# A minibinder for a fish interleukin

The binder covers a largely acidic surface on an interleukin family protein from Clupeocephala. The site spans a loop and nearby helices, with valines and aromatic side chains set among aspartates and glutamates.

Target sequence: MFTTNLILGSLLLLVHCRSAVSRKVDCTERCCLFVENVPGKLKNLRVLFQDIKGYYEDNDDLESVLLDDGVFQNFKSRYGCHAVNDVLRFYRDTVLPAAMNDTLKNEQFKLSIDSIGQTFKTLMRDILACRNYFSCVEPFDIKNIVKSYNGMESKGMFKAMGELDVLFNYIEEYLASKRRRH

Starting binder, 64 residues: GVEEADLALYREFEANADSYSEDELLGLMRVFKDRAYAHVGRSSTEEYHQMRRSVIREKKRRFG

Predicted complex (target, then binder):
């Protein structure tokens, strides 16, 4: 069932072509489709994070910032997709497992964290498969982020989890810059 | 710079810090975090981070 036109109102959901077919990009290539579909993936991630956000933010009393302006500038640089992918890998391999361990008895948190992790795996796979589309050739070195995280010791997990919405915003900004203009 | 409404909010906090509940202080921390990241790449980013830090210190002073 194809239903694309919501502008003309309710009862006659006929395709009204002008608005429904005025998508910015008519995109059939895999990597173009990936970039066009990312806003929906990030929206879902934000919904999942909303369920757990308050807990991590309320327990983050650190004055330091993990995902600072330098991280954002690396996302916007020619490191772009490698920086995005390495930060996602850091979360998948270090932060999310630590958060899972913290919430062993909270089933709702565990489900949200697992779903975020599965989505990160999918994003990482698609970003790397599309590295030529992103013109992403420069290796990125994650060591400064990891060093900062480790320096926060046990509180680092709350900091990093509390900055997930920041991470989603940085990724969205980067990928928005890669959408093809038609 | 720092938006006028945000500066006014911060000054209200400074003047009346003892009257804020713990939940209200946590709320301010979120606001200034969100504002800092909305201003990323601008000099006001660090100003918003400093506002958040001031709220953290007040919360720790009053509630641990």
């Amino acid at each position: 069932m194809f239903t694309t036109n919501l502008i003309l109102g309710s009862l006659l959901l006929l395709v009204h072509c002008r608005s429904a077919v005025s998508r910015k990009v008519d995109c059939t290539e895999r990597c173009c489709l990936f970039v066009e579909n990312v806003p929906g993936k990030l929206k879902n991630l934000r919904v999942l994070f909303q369920d757990i956000k308050g807990y991590y933010e309320d327990n983050d009393d650190l004055e330091s910032v993990l995902l600072d302006d330098g991280v954002f500038q690396n996302f916007k640089s020619r490191y772009g997709c490698h920086a995005v992918n390495d930060v996602l890998r850091f979360y998948r391999d270090t932060v999310l497992p630590a958060a899972m361990n913290d919430t062993l008895k909270n089933e709702q948190f565990k489900l949200s964290i697992d779903s975020i992790g599965q989505t990160f795996k999918t994003l990482m796979r698609d970003i790397l498969a599309c590295r030529n589309y992103f013109s992403c050739v420069e290796p990125f070195d994650i060591k400064n982020i990891v060093k900062s995280y480790n320096g926060m010791e046990s509180k680092g997990m709350f900091k990093a989890m509390g900055e997930l919405d920041v991470l989603f915003n940085y990724i969205e900004e980067y990928l928005a810059s890669k959408r093809r203009r038609h | 710079g720092v938006e006028e409404a945000d500066l006014a909010l911060y000054r209200e906090f400074e003047a009346n810090a003892d009257s804020y509940s713990e939940d209200e202080l946590l709320g301010l921390m979120r606001v200034f975090k969100d504002r800092a990241y909305a201003h990323v790449g601008r000099s006001s980013t660090e100003e918003y981070h400093q506002m958040r830090r001031s709220v953290i210190r007040e919360k720790k002073r009053r509630f641990g």

Every structure and binding outcome here is computed, and none is measured. All mutations are in the binder, and each mutant is built from and compared with the template, meaning the best design so far.

## Lys33 to Tyr

Q: Lys33, in binder helix 2, forms salt bridges with target Glu57 and Asp165 and a hydrogen bond to the backbone of target Gly162. True or false: the Tyr mutant and the template are predicted to bind about equally.

A: False; the mutant is predicted to bind far worse. No reliable bound arrangement emerges. A neutral ring probably cannot replace a positive charge between acidic groups.

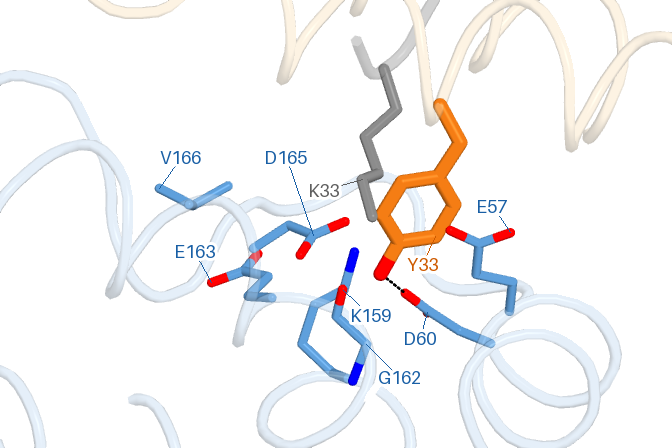
Lys33 to Tyr near target Glu57, Gly162 and Asp165, with the old side chain gray, the new one orange and target residues blue. Dashes in these pictures mark polar contacts in a single prediction; the text goes by what most predictions agree on, which may be fewer bonds.

## Val40 to Glu

Q: Val40, in the loop after binder helix 2, rests against target Phe72 and Tyr170. Is Glu likely to make the binder stickier?

A: No, it is predicted to be far less sticky. Glu40 still meets both rings and hydrogen-bonds to Tyr170, but lies near target Asp69. Repulsion and the cost of burying a charge probably outweigh the new bond.

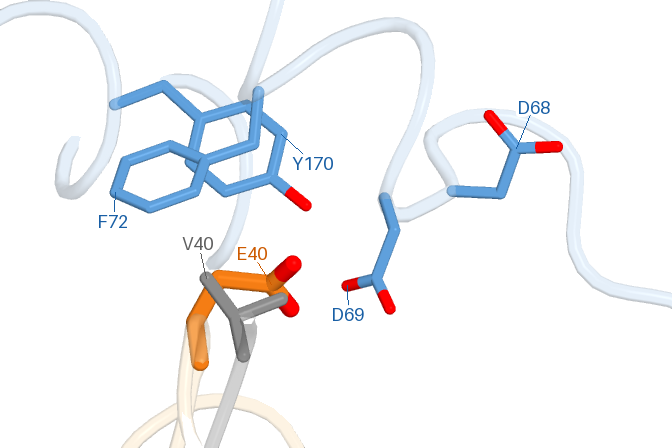
Val40 to Glu beside target Asp69, Phe72 and Tyr170.

## His49 to Asn

Q: His49, in binder helix 3, packs against target Val65. Is the Asn mutant a gain, a loss or neutral for binding?

A: A predicted loss. Asn49 only grazes Val65, and binder Arg52 loses its hydrogen bond to the backbone of target Asp60. The small amide seems to cover the valine less well than the ring.

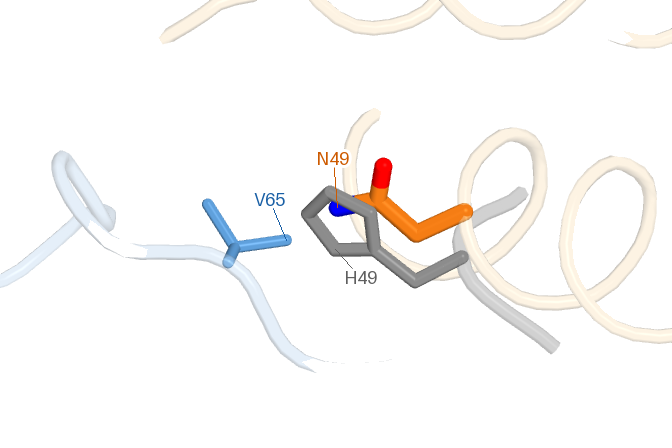
His49 to Asn beside target Val65.

## Leu26 to Phe

Q: Leu26, in binder helix 2, lies against target Asp58. What's the verdict on Phe?

A: Unfavorable, with weaker predicted binding. Phe26 also lies against Asp58, so the contacts leave the loss unexplained. A rigid ring may simply fit less comfortably.

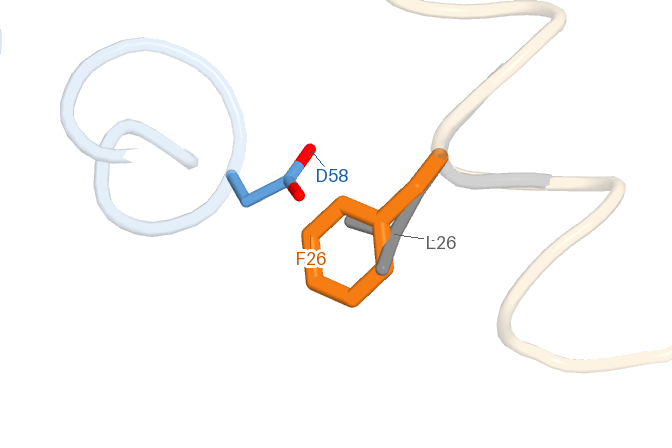
Leu26 to Phe near target Asp58, with the old binder laid onto the new pose.

## Arg52 to Tyr

Q: Arg52, in binder helix 3, hydrogen-bonds to the backbones of target Asp60 and Leu62 and forms a salt bridge with Asp60, while sitting near the like charge of target Lys159. Could Tyr cost the binder some grip?

A: Yes, the predicted grip loosens greatly. Tyr52 hardly reaches those residues. Binder Tyr37 gains packing against target Glu163, but binder Lys33 loses its salt bridge to target Asp165. Arginine's charge and hydrogen-bond donors apparently anchor the target loop.

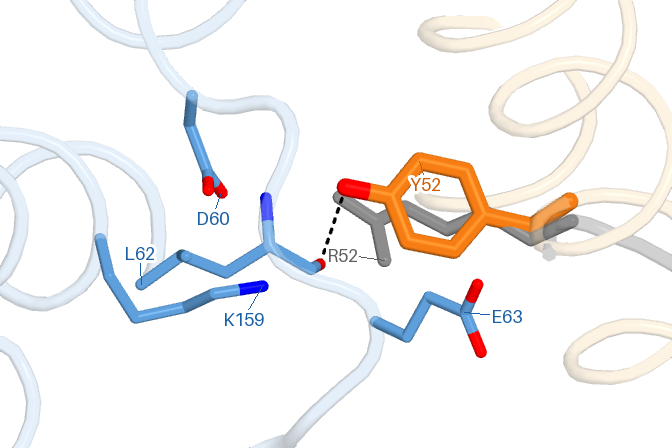
Arg52 to Tyr near target Asp60, Leu62 and Lys159.

## Arg53 to Glu

Q: Arg53, in binder helix 3, leans on target Glu63 and hydrogen-bonds to its backbone. True or false: the Glu mutant and the template are predicted to bind about equally.

A: False; predicted binding is far worse, and the mutant cannot be placed on the target with confidence. The mutation removes a hydrogen-bond donor and probably sets one negative charge against another.

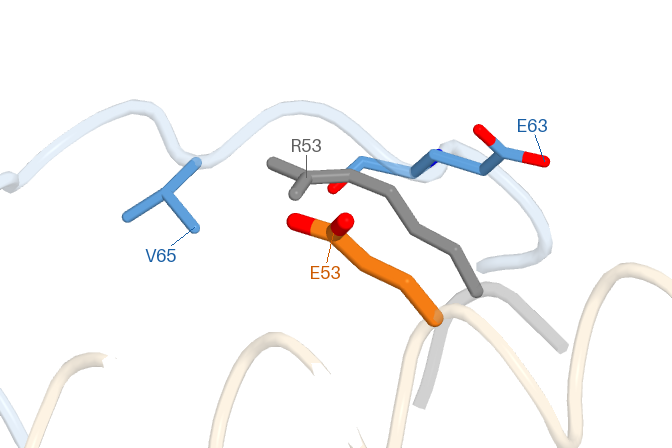
Arg53 to Glu near target Glu63 and Val65.

## Lys60 to Arg

Q: Lys60, in binder helix 3, packs against target Asp61 and hydrogen-bonds to its backbone. Is Arg likely to make the binder stickier?

A: No, predicted binding is about unchanged, and the template keeps Lys. Arg60 retains the backbone bond and trades the packing for a salt bridge with target Glu63. Either long, positive side chain seems to serve.

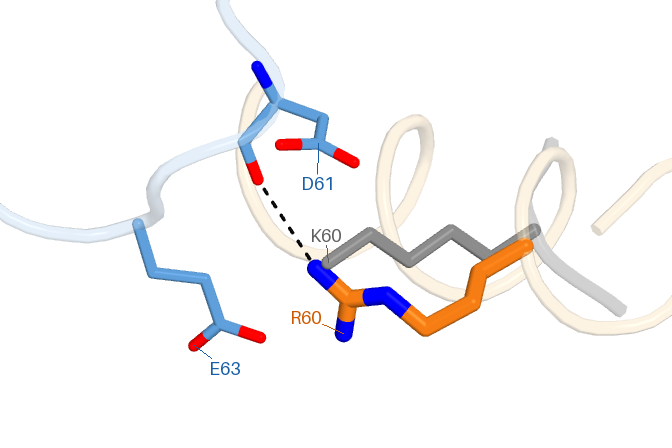
Lys60 to Arg beside target Asp61 and Glu63.

## Arg57 to Met

Q: Arg57, in binder helix 3, packs against target Glu63 and forms a salt bridge with it. Is the Met mutant a gain, a loss or neutral?

A: A predicted loss. Met57 makes only glancing contact with Glu63, suggesting that length without charge is not enough here.

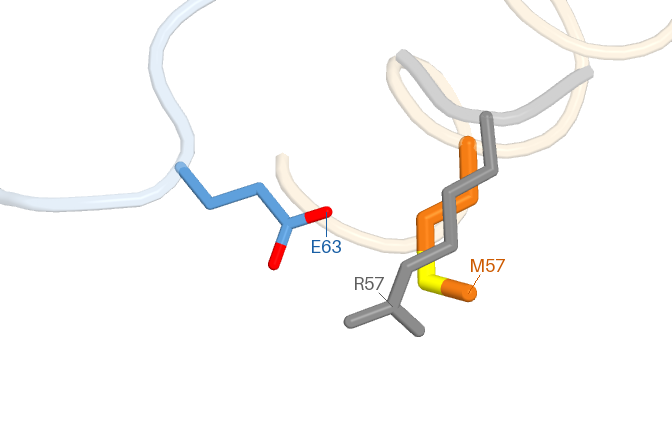
Arg57 to Met near target Glu63.

## Arg52 to Ala

Q: Binder Arg52 holds the target loop at Asp60 and Leu62. What's the verdict on Ala?

A: Unfavorable, with far weaker predicted binding. No trustworthy complex emerges. Since both a small side chain and a large ring fare badly, the likely cause is the loss of arginine's polar bonds.

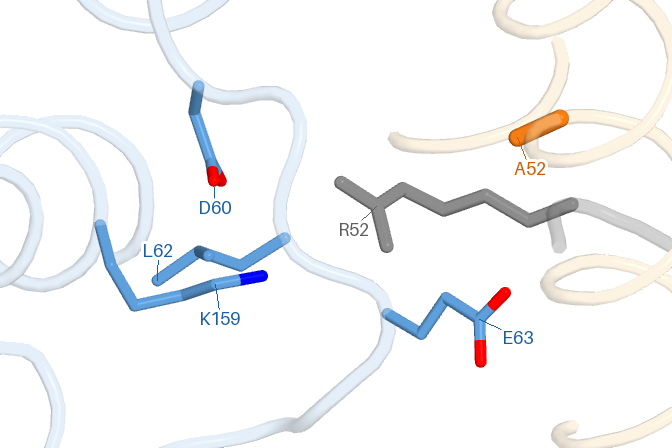
Arg52 to Ala near target Asp60, Leu62 and Lys159.

## Lys59 to Arg

Q: Lys59, in binder helix 3, has no consistent contact with the target. Could Arg cost the binder some grip?

A: No, the predicted grip tightens, and this mutant becomes the template. Arg59 only brushes target Asp58 and Asp61. Its longer reach toward these acids may help, though such light contact is a thin explanation.

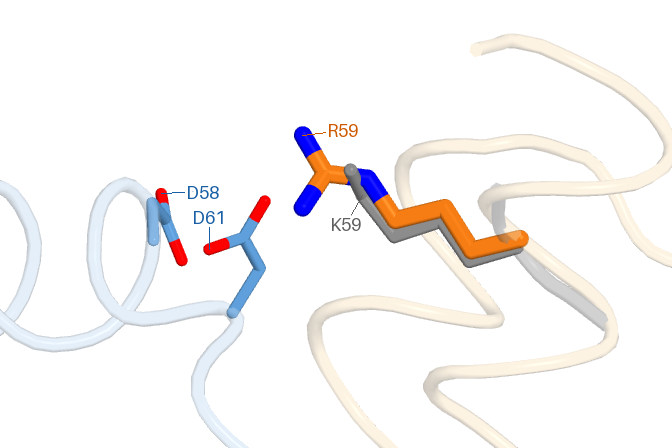
Lys59 to Arg near target Asp58 and Asp61.

## Lys33 to Ile

Q: Binder Lys33 links target Glu57, Asp165 and the Gly162 backbone. True or false: the Ile mutant and the template are predicted to bind about equally.

A: False; the mutant is predicted to bind far worse. Ile33 merely packs against Glu57. Binder Tyr37 gains packing on target Glu163 and a backbone hydrogen bond to target Asn169, while binder Gly41 loses its backbone bond to target Asp69. As with Tyr, the missing positive charge is the likely problem.

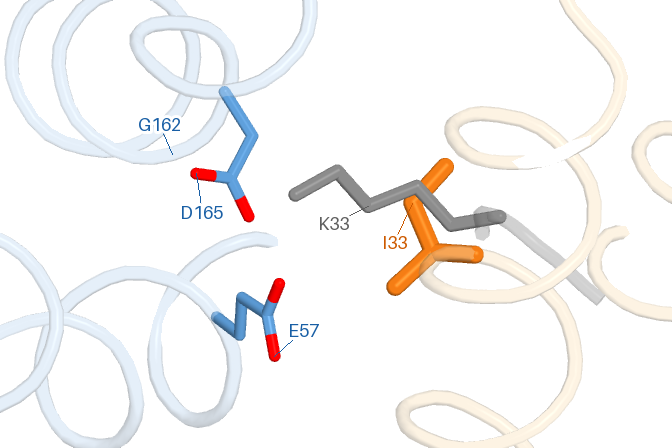
Lys33 to Ile near target Glu57, Gly162 and Asp165.

## Leu26 to Lys

Q: Binder Leu26 packs against target Asp58. Is Lys likely to make the binder stickier?

A: No, predicted binding stays about the same, and Leu remains. Lys26 touches Asp58 without forming a salt bridge, and binder Lys60 now sits near the like charge of target Lys155. This position seems to accept a non-aromatic chain, charged or not, more readily than the Phe ring.

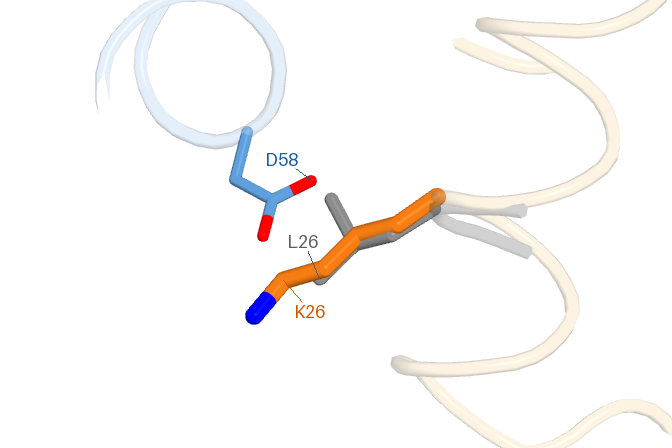
Leu26 to Lys beside target Asp58.

## Thr45 to Ser

Q: Thr45, in binder helix 3, makes no lasting contact with the target. Is the Ser mutant a gain, a loss or neutral?

A: A predicted gain, and the mutant becomes the template. Ser45 also stays clear of the target, and the only new contact brings binder Lys60 near the like-charged target Lys155. The contacts do not explain the improvement.

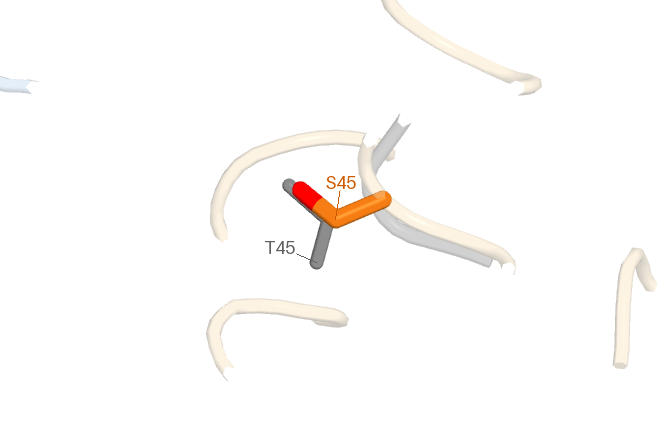
Thr45 to Ser, with no target residue close enough to be drawn.

## Arg59 to Leu

Q: In the current template, binder Arg59 hydrogen-bonds to the backbone of target Asp58. What's the verdict on Leu?

A: Unfavorable, with weaker predicted binding. Leu59 has no regular contact with the target, and binder Lys60 is no longer near target Lys155. Of Lys, Arg and Leu, only Arg is seen to reach the target, which may explain its advantage.

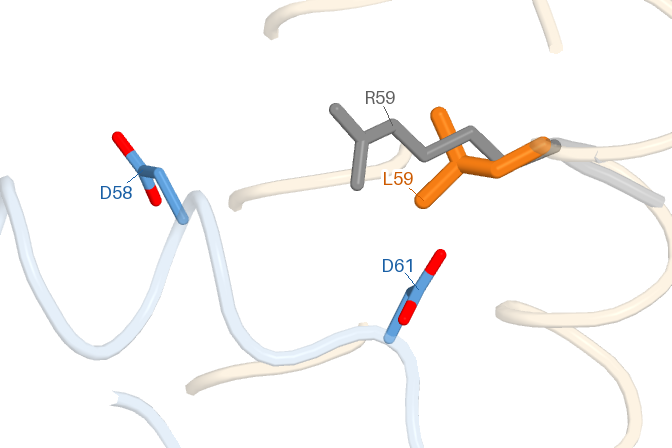
Arg59 to Leu near target Asp58 and Asp61.

## Ile56 to Trp

Q: Ile56, in binder helix 3, sits against target Asp61 and Glu63. Could Trp cost the binder some grip?

A: Yes, the predicted grip loosens greatly. Trp56 packs against target Leu62 and Glu63. Binder Arg59 and Lys60 gain salt bridges to Asp61, and binder Arg52 gains a bond to the Glu63 backbone. However, Arg52 loses its salt bridge and backbone bond to target Asp60, and binder His49 leaves target Val65. The bulky ring probably shifts the helix along the loop, and the new bonds do not compensate.

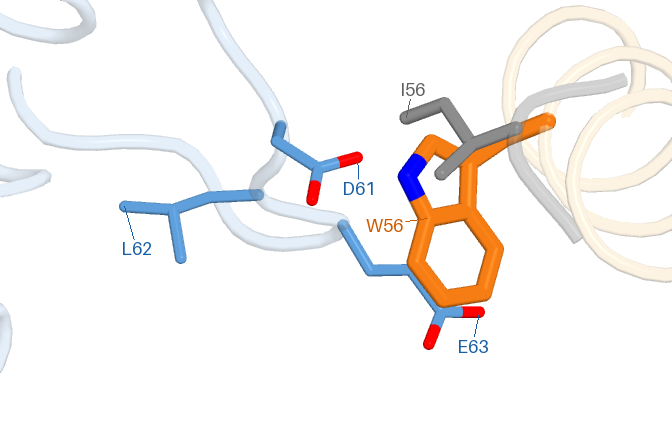
Ile56 to Trp beside target Asp61, Leu62 and Glu63.

## Tyr37 to Phe

Q: Tyr37, in binder helix 2, packs against target Val65, Val166 and Tyr170 and hydrogen-bonds to target Glu163. True or false: the Phe mutant and the template are predicted to bind about equally.

A: False; the mutant is predicted to bind better and becomes the template. Phe37 keeps the valine packing but gives up the Tyr170 contact and the hydrogen bond. In this nonpolar spot, removing water from the hydroxyl may have cost more than its bond returned.

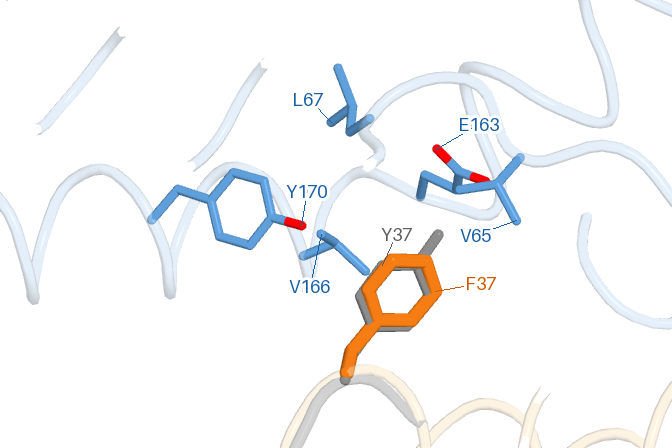
Tyr37 to Phe among target Val65, Glu163, Val166 and Tyr170.

## What this target wants

The best design carries Lys59 to Arg, Thr45 to Ser and Tyr37 to Phe. It is predicted to bind far better than the starting binder, with a confidently modelled interface.

Final binder: GVEEADLALYREFEANADSYSEDELLGLMRVFKDRAFAHVGRSSSEEYHQMRRSVIRERKRRFG

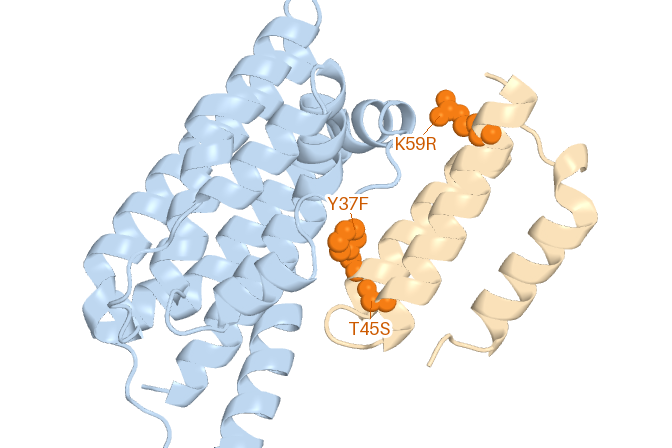
The whole final complex, with the target pale blue, the binder pale orange and the side chains that differ from the start as orange spheres.

The predictions favor long, positive side chains facing the target's acids and backbone oxygens. Binder Lys33, between target Glu57 and Asp165, and binder Arg52 and Arg53, along the target loop, suffer heavily from every replacement tried. Binder Arg57 and Arg59 add support, and position 60 takes Lys or Arg. Binder Arg30 also pairs with target Glu57 and Asp58, though it goes untested.

For packing, the predictions favor binder Phe37 on target Val65 and Val166, binder His49 on Val65, binder Val40 against target Phe72 and Tyr170, and the compact binder Ile56 against the loop. Binder position 26 accepts Leu or Lys, and Ser is preferred to Thr at 45 for unclear reasons.

The predictions argue against uncharged replacements at binder positions 33, 52, 57 and 59, Glu at 40 or 53, Asn at 49, and bulky rings at 26 or 56. On this surface, a new hydrogen bond or salt bridge does not by itself promise better predicted binding.